Interviewer: The target is ferrous iron transport protein A from Bacillota: MAGKTTLNNLPSGSFALVTEVLAEGLIRRRLLDLGLVPGTRVEVVRRSPAGDPTAFNIRGAIIALRKEVAGQVLVSPLGDEAAG

The starting binder is a nanobody, numbered sequentially along its chain: QVQLQESGGGLVQAGGSLRLSCTYSGQTSGIWLMGWFRQAPGKERETVATIEWSSGSTQYADAVKGRFTISRDNAKDTVYLEMNSLKPEDTAVYYCASTYDPRGEIEPFNWGQGTQVTVSS

The predicted pose of the binder on its target:
């Protein structure tokens, strides 16, 4: 699908909308509690030059994720557009 | 856990300058990223600037590029935010925060208590 990817594939400073959370069990619960639900806008605060880990801003809650976890969150990239 | 303490906030007129300090202590081994974030009344917390611990590489929000500088002084265990050409829209509580290199799946940030910056016109 055009424009669909995972959280771990986004460049620093970009924004995206969450479309689906694929994670299960305790990890899913933690991600949902952080506000990673469909429709939520997420900012990529900083991606390591090695591509892992990445820090995200989820409506003011800021966390670092390993690529294995970030890769379980599907998103639609917004680029540099914060509103839309 | 690392302990973070901000200082240097205050009231300044538009066009002025401030330098914020974030003194860190405690468990500093394993830190990946440190940075400055801000929250204006009624708004969500937003990224201002970050510095990657091992490389020293910096990154800035577009709104502050060319005006703000993040730096680290290891001798003083302090990360700074030099703020120049301040504007009223820079008014916010500024927070220092850091995170460890995640060993598990999710690593939270550790936060200071914040320091108020008020820019009057």
């Amino acid at each position: 699908m055009a424009g669909k990817t995972t959280l771990n594939n986004l460049p620093s400073g970009s924004f995206a909308l969450v479309t689906e959370v694929l994670a299960e069990g305790l990890i899913r619960r933690r991600l949902l509690d952080l506000g990673l639900v469909p429709g939520t806008r997420v900012e990529v605060v900083r991606r390591s030059p090695a591509g892992d880990p990445t820090a995200f801003n989820i409506r003011g809650a800021i966390i670092a994720l390993r690529k294995e976890v970030a890769g379980q969150v599907l998103v639609s990239p917004l680029g540099d557009e914060a509103a839309g | 856990q690392v302990q973070l303490q901000e200082s240097g906030g205050g009231l300044v007129q538009a066009g002025g300058s401030l330098r914020l300090s974030c003194t860190y202590s405690g468990q500093t081994s394993g830190i990946w990223l440190m940075g400055w974030f801000r929250q204006a009344p009624g708004k969500e917390r937003e990224t201002v600037a970050t510095i990657e611990w091992s490389s020293g590489s910096t990154q800035y929000a577009d709104a502050v590029k060319g005006r703000f500088t993040i730096s680290r002084d290891n001798a003083k265990d302090t990360v700074y935010l030099e703020m120049n050409s301040l504007k009223p829209e820079d008014t916010a509580v500024y927070y220092c925060a850091s995170t460890y290199d995640p060993r598990g799946e999710i690593e939270p940030f550790n936060w200071g208590q914040g320091t108020q910056v008020t820019v009057s016109s």

How does it sit?

Designer: Its CDR3 lies along the target's I62 to R66 stretch and reaches helix residues I27, L31 and L34. CDR1 and CDR2 gather around target R46, while framework residues cover target V45 and I62. All structures and binding effects here are computed estimates that only experiments could confirm.

Interviewer: Binder S57 in CDR2 hydrogen-bonds to target R46, and E107 in CDR3 pairs backbones with target A64. Is S57R+E107D likely to hurt the interaction?

Designer: Yes, it likely hurts badly, and no reliable pose emerges. Arginine may repel target R46, but the two effects can't be separated. The starting design remains the current lead.

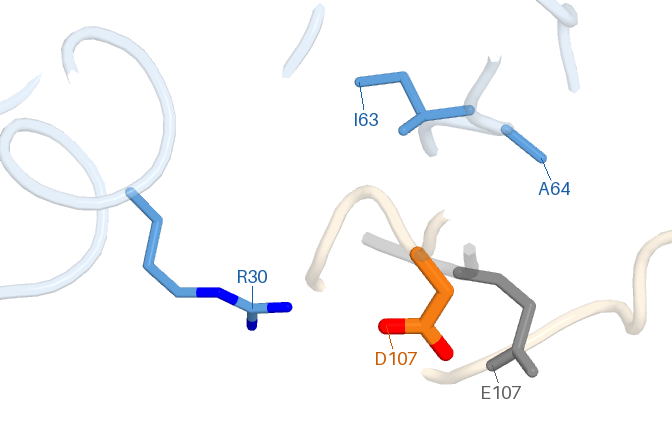
E107D, overlaid on the earlier pose, near target R30, I63 and A64, with the old side chain gray, the new one orange and target residues blue. In every panel, a dashed line is a polar contact in that particular model; the text counts only contacts that most of the models share.

Interviewer: Take E107Y alone, at that backbone link to target A64. What is the predicted effect?

Designer: Decline. The backbone bond survives, but the ring finds no packing and may be too bulky here.

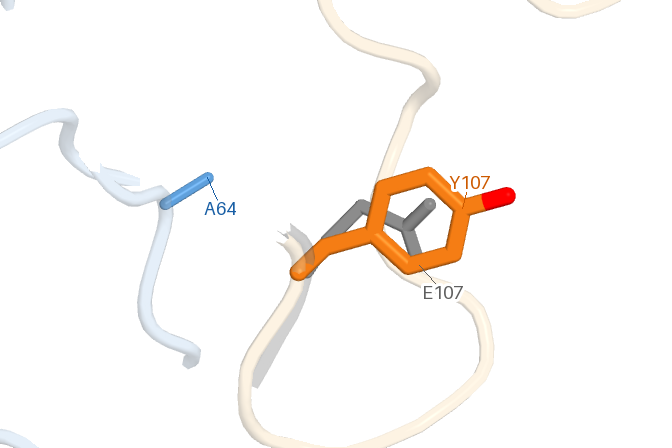
E107Y beside target A64.

Interviewer: F109 in CDR3 rests on target A55, I62 and I63. Does F109Y favour binding or disfavour it?

Designer: It strongly disfavours it in the prediction, leaving the pose uncertain. The added hydroxyl probably fits poorly against this nonpolar patch.

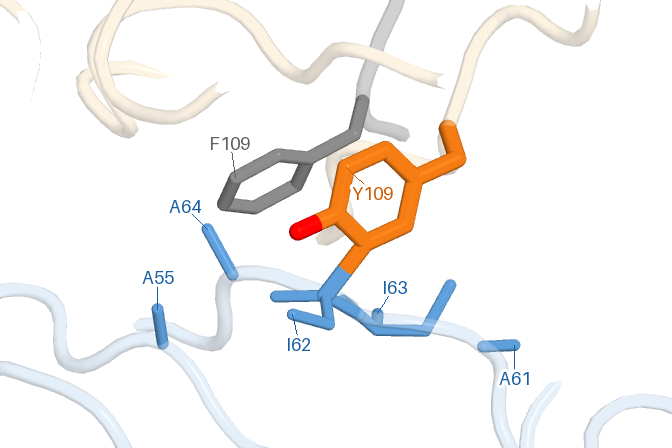
F109Y with target A55 and A61 to A64.

Interviewer: T50 in CDR2 hydrogen-bonds to target R46. Is T50W expected to enhance or reduce affinity?

Designer: It's expected to reduce it, and the binder has no dependable placement. Tryptophan removes the hydroxyl and may crowd the site.

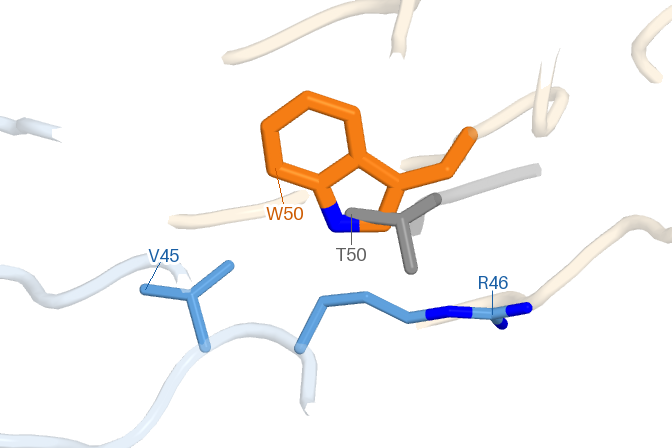
T50W near target V45 and R46.

Interviewer: E105 in CDR3 touches target I27 and V69 and pairs backbones with target R66. Does E105L push affinity up or down?

Designer: Neither direction, by the prediction, so the lead stands. Leucine keeps the backbone bond and lies against target R66 and V69. The glutamate's charge seems dispensable.

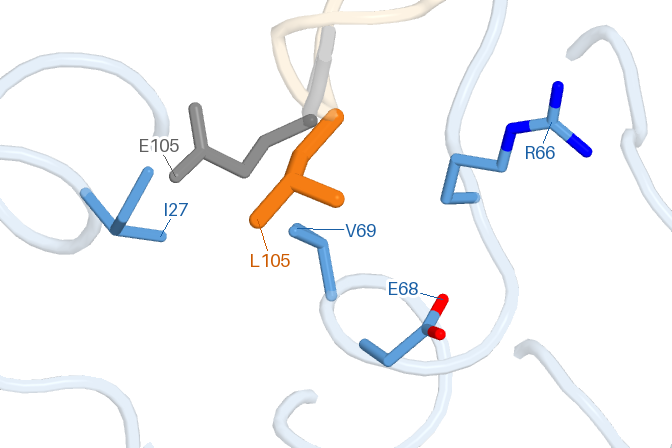
E105L with target I27, R66, E68 and V69.

Interviewer: E52 in CDR2 touches target P49, and F109 covers the patch around target I62. Is E52K+F109M a better binder than the current lead?

Designer: No, it's predicted to be far poorer, with no trustworthy pose. Lysine near target R46 or the loss of the ring could each be responsible.

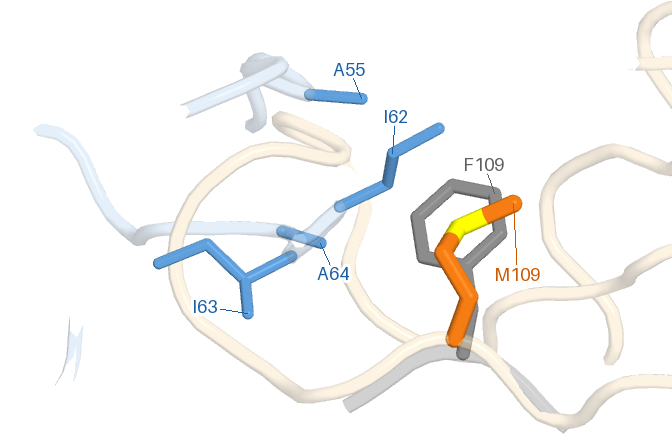
F109M, overlaid on the earlier pose, with target A55, I62, I63 and A64.

Interviewer: Back to E107 and its backbone bond with target A64. Is E107I likely to hurt?

Designer: No, it's predicted to help, and it becomes the current lead. Isoleucine keeps the bond and adds side-chain contact with target A64, although binder D101 loses its salt bridge to target R66. A compact, branched hydrophobe probably suits this strand pairing better than glutamate or tyrosine.

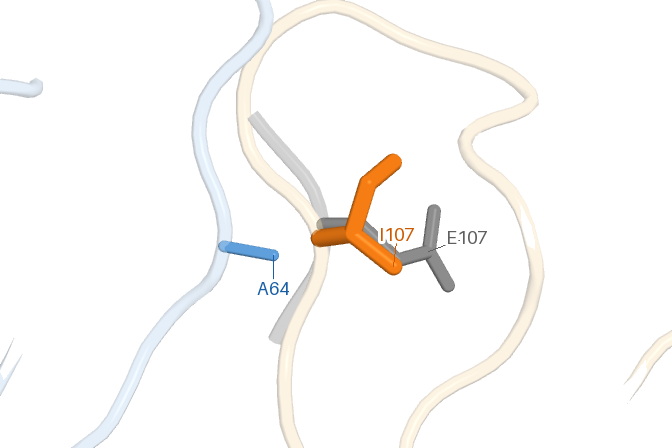
E107I beside target A64.

Interviewer: In this lead, E52 touches target P49 and forms a salt bridge with target R46. A verdict on the predicted effect of E52D?

Designer: Improvement. It joins E107I in the current lead. Aspartate only grazes those residues, while binder W32 gains contact with target R46 and R47, and binder P102 bonds through its backbone to target R66. The shorter side chain may let the loops settle differently.

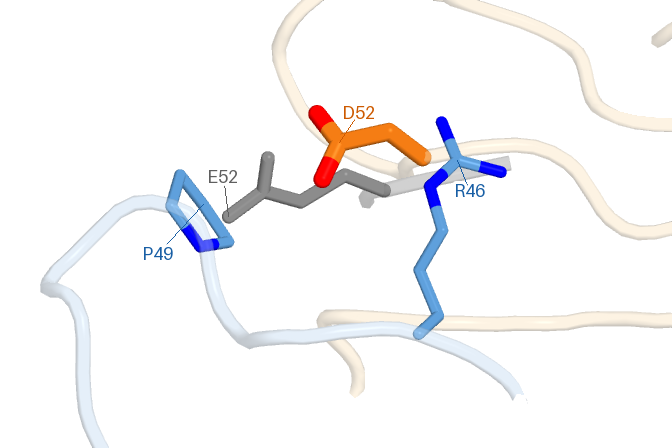
E52D near target R46 and P49.

Interviewer: E105 now touches target V69 and still pairs backbones with target R66. Does E105M favour binding or disfavour it?

Designer: Neither, the prediction suggests, so glutamate stays. Methionine makes the same contacts leucine did, which suggests the backbone matters most here.

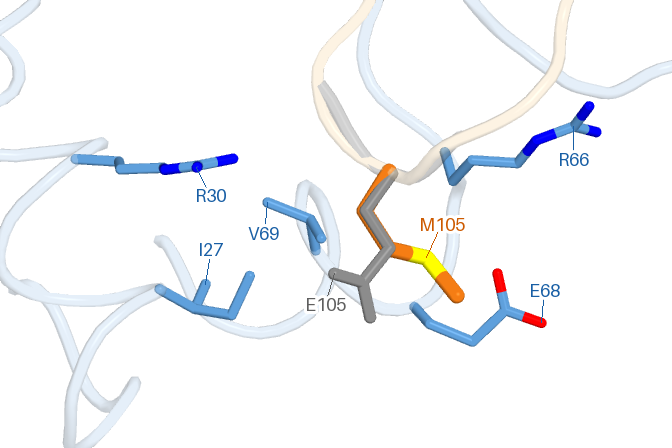
E105M with target I27, R30, R66, E68 and V69.

Interviewer: G104 in CDR3 makes a backbone hydrogen bond to target R66. Is G104S expected to enhance or reduce affinity?

Designer: It's expected to reduce it sharply. The bond goes, and serine hardly reaches target R66. The loop may need a backbone shape that glycine adopts most easily.

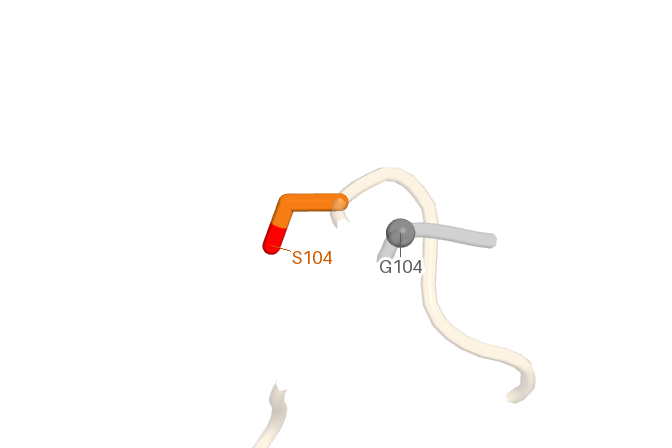
G104S, with no target residue close enough to be drawn.

Interviewer: W32 in CDR1 spreads over target R46 to P49 and P53, and E105 meets target R66 and V69. Does W32S+E105H push affinity up or down?

Designer: Down, in the prediction. Serine makes no lasting contact, while histidine behaves much like leucine and methionine. Losing the broad tryptophan ring is the likelier cause, though it isn't isolated.

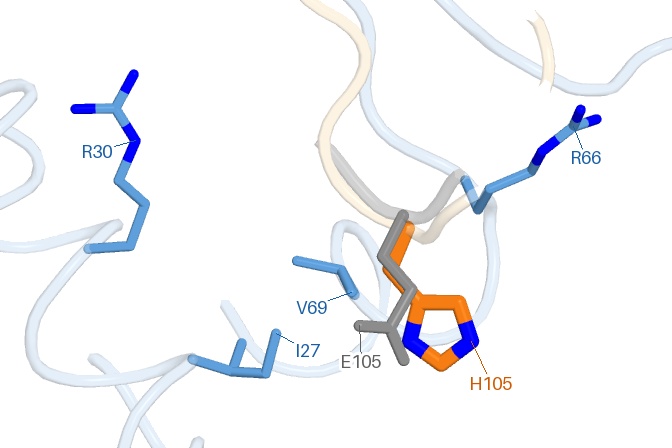
E105H with target I27, R30, R66 and V69.

Interviewer: I106 in CDR3 sits against target R30, L31, I63 and L65. Is I106F a better binder than the current lead?

Designer: Yes, it's predicted to be better, and it's carried forward with E52D and E107I. Phenylalanine keeps those contacts and also reaches target I27, L34 and V69. It seems to fill the hydrophobic pocket between helix and strand more completely.

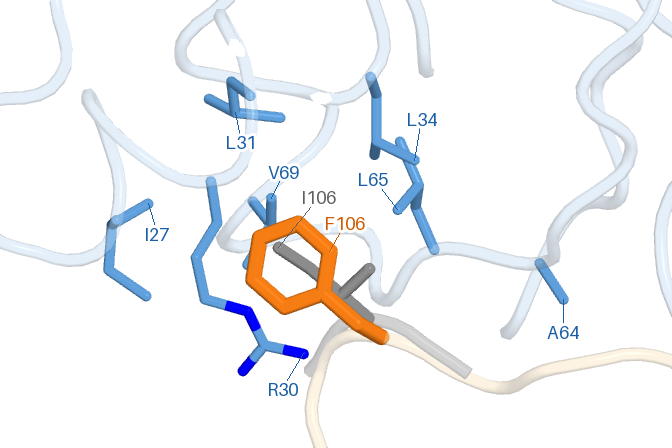
I106F among target I27, R30, L31, L34, A64, L65 and V69.

Interviewer: Binder S57 bonds through its backbone to target R46, and D101 in CDR3 just brushes target R66. Is S57E+D101W likely to hurt?

Designer: Yes, it likely hurts a great deal. Glutamate keeps the backbone bond and tryptophan reaches target S48 and P53, but binder G104 loses its bond to target R66. The large ring may displace CDR3, though either substitution could be responsible.

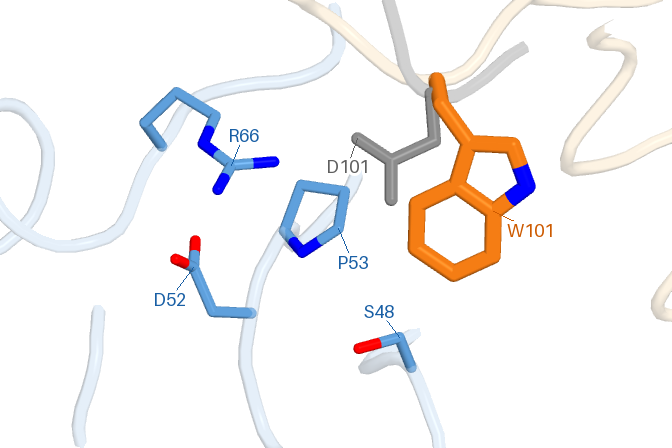
D101W with target S48, D52, P53 and R66.

Interviewer: Q59 in CDR2 touches target S12 and R46 and bonds to the backbone of target V45, while G104 bonds to target R66. What's the predicted consequence of Q59I+G104E, briefly?

Designer: Steep decline. Isoleucine keeps only the contact with target R46, and binder positions 104 and 105 both lose their bonds to target R66. That echoes G104S, though losing glutamine's hydrogen bond may contribute.

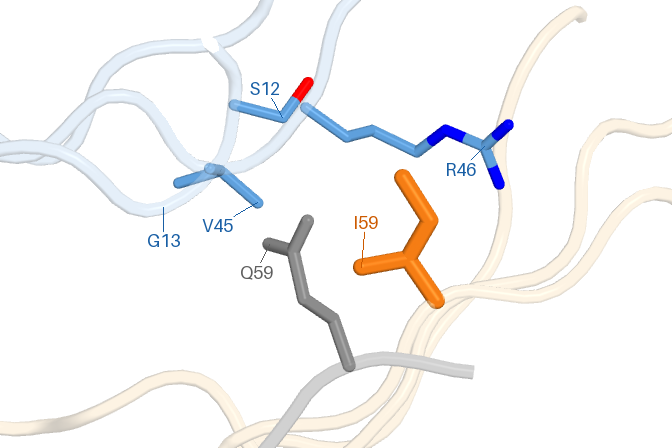
Q59I near target S12, G13, V45 and R46.

Interviewer: Binder F106 occupies the pocket around target L31, L34 and L65. Does F106D favour binding or disfavour it?

Designer: It's predicted to disfavour it heavily, and no convincing pose remains. Aspartate probably leaves the pocket underfilled and puts a charge among nonpolar side chains.

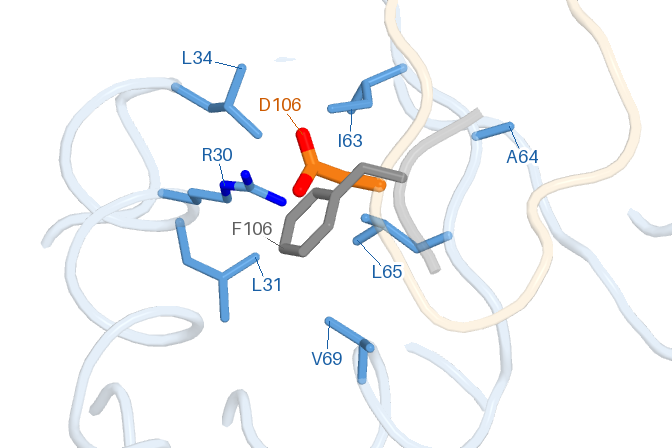
F106D among target R30, L31, L34, I63, A64, L65 and V69.

Interviewer: R103 in CDR3 makes only glancing contact with target R66. Is R103V expected to enhance or reduce affinity?

Designer: It's expected to reduce it greatly, with the pose left unresolved. The contacts don't explain this. Valine's branching might distort the loop.

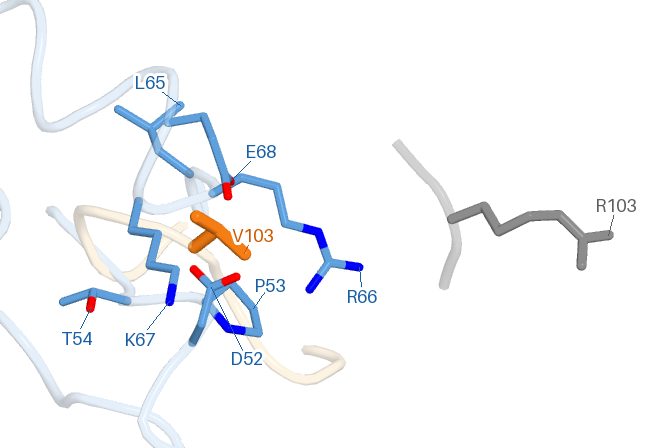
R103V, overlaid on the earlier pose, near target D52 to T54 and L65 to E68.

Interviewer: Binder W32 covers target R46 to P49 and P53. Binder I107 touches target P53, A64 and R66 and pairs backbones with A64. Does W32L+I107F push affinity up or down?

Designer: Far down, by the prediction, with no settled pose. Leucine offers less surface, and a ring at 107 may fit poorly, as tyrosine's seemed to. Their shares are unknown.

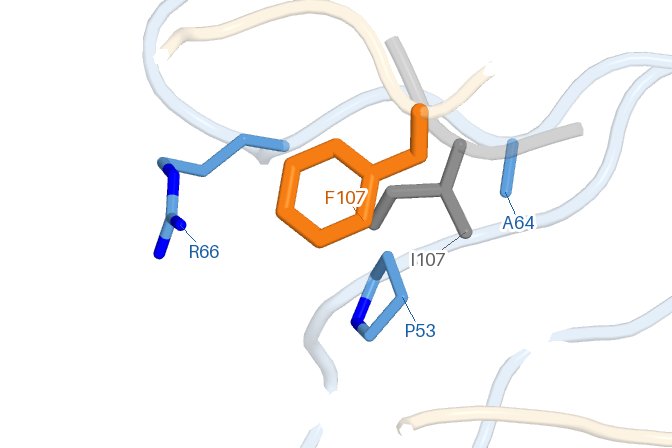
I107F with target P53, A64 and R66.

Interviewer: Binder Q59 meets target S12, V45 and R46, and I107 lies on target P53, A64 and R66. Is Q59T+I107Q a better binder than the current lead?

Designer: No, it's predicted to be much poorer. Threonine touches only target R46, and glutamine keeps just the backbone bond to target A64. Binder E105 also lets go of target R66. Shorter reach at 59 and lost hydrophobic packing at 107 may both matter.

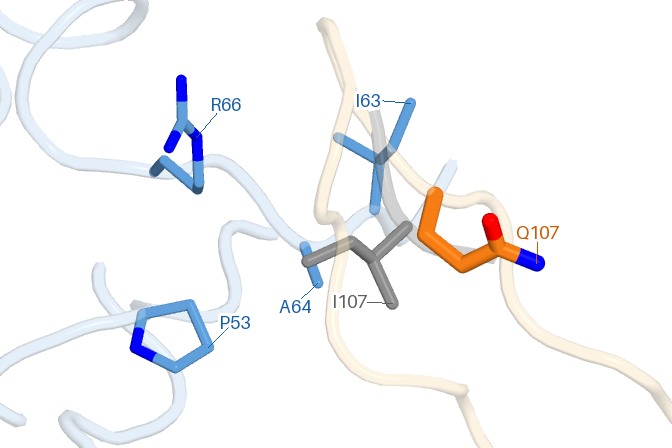
I107Q with target P53, I63, A64 and R66.

Interviewer: T58 in CDR2 scarcely contacts target R46, while Q59 touches target S12 and R46 and bonds to the backbone of target V45. Is T58P+Q59R likely to hurt?

Designer: No, it's predicted to help, and it becomes the current lead. Proline stays at the margin. Arginine still lies against target S12 and R46, but bonds to the backbone of S12 instead. Its reach may suit this edge, or proline may stiffen the binder, and neither can be credited alone.

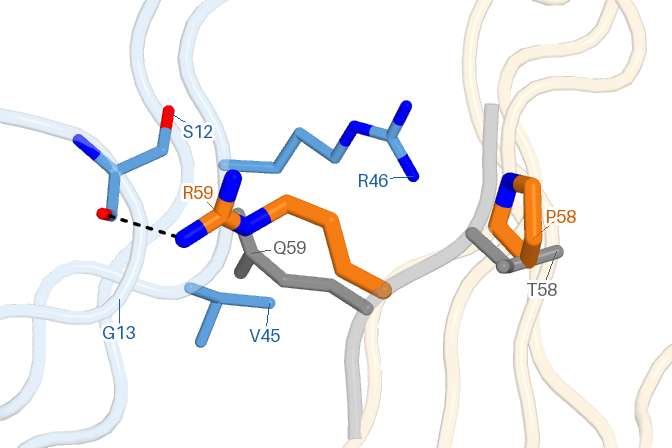
T58P+Q59R near target S12, G13, V45 and R46.

Interviewer: Which design is best overall?

Designer: That one, E52D+T58P+Q59R+I106F+E107I. It's predicted to bind far better than the start, with a confidently modelled interface. Its sequence is: QVQLQESGGGLVQAGGSLRLSCTYSGQTSGIWLMGWFRQAPGKERETVATIDWSSGSPRYADAVKGRFTISRDNAKDTVYLEMNSLKPEDTAVYYCASTYDPRGEFIPFNWGQGTQVTVSS

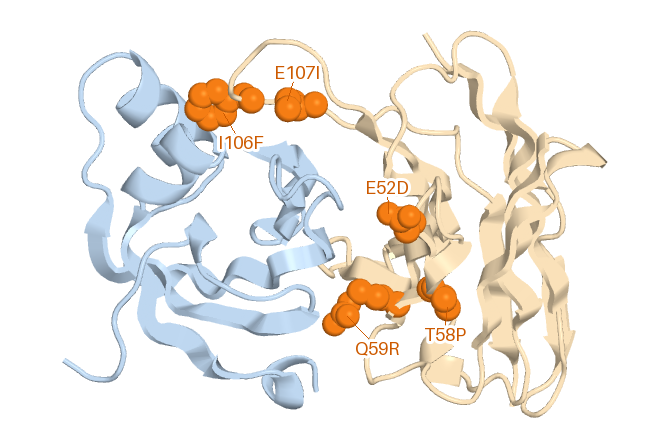
The final complex, with the target pale blue, the binder pale orange and side chains that differ from the start as orange spheres.

Interviewer: What does this target want from a binder?

Designer: The predictions favour a CDR3 that pairs backbones with target A64 and R66 and supplies well-fitted hydrophobes. That means phenylalanine at binder 106 for the pocket by target L31 and L65, isoleucine at 107 over target A64, and phenylalanine at 109 against target I62. Glycine at 104 and arginine at 103 appear to support that loop, while 105 tolerates leucine or methionine without gain.

Around target R46, they favour a small hydrogen-bonding threonine at binder 50 and aspartate over glutamate at 52. Evidence from paired substitutions also points to tryptophan at 32 and a long polar side chain at 59, with arginine there accompanied by proline at 58. They argue against a charge at 106, a hydroxyl on the ring at 109, bulky rings at 50 or 107, and replacing the glycine at 104.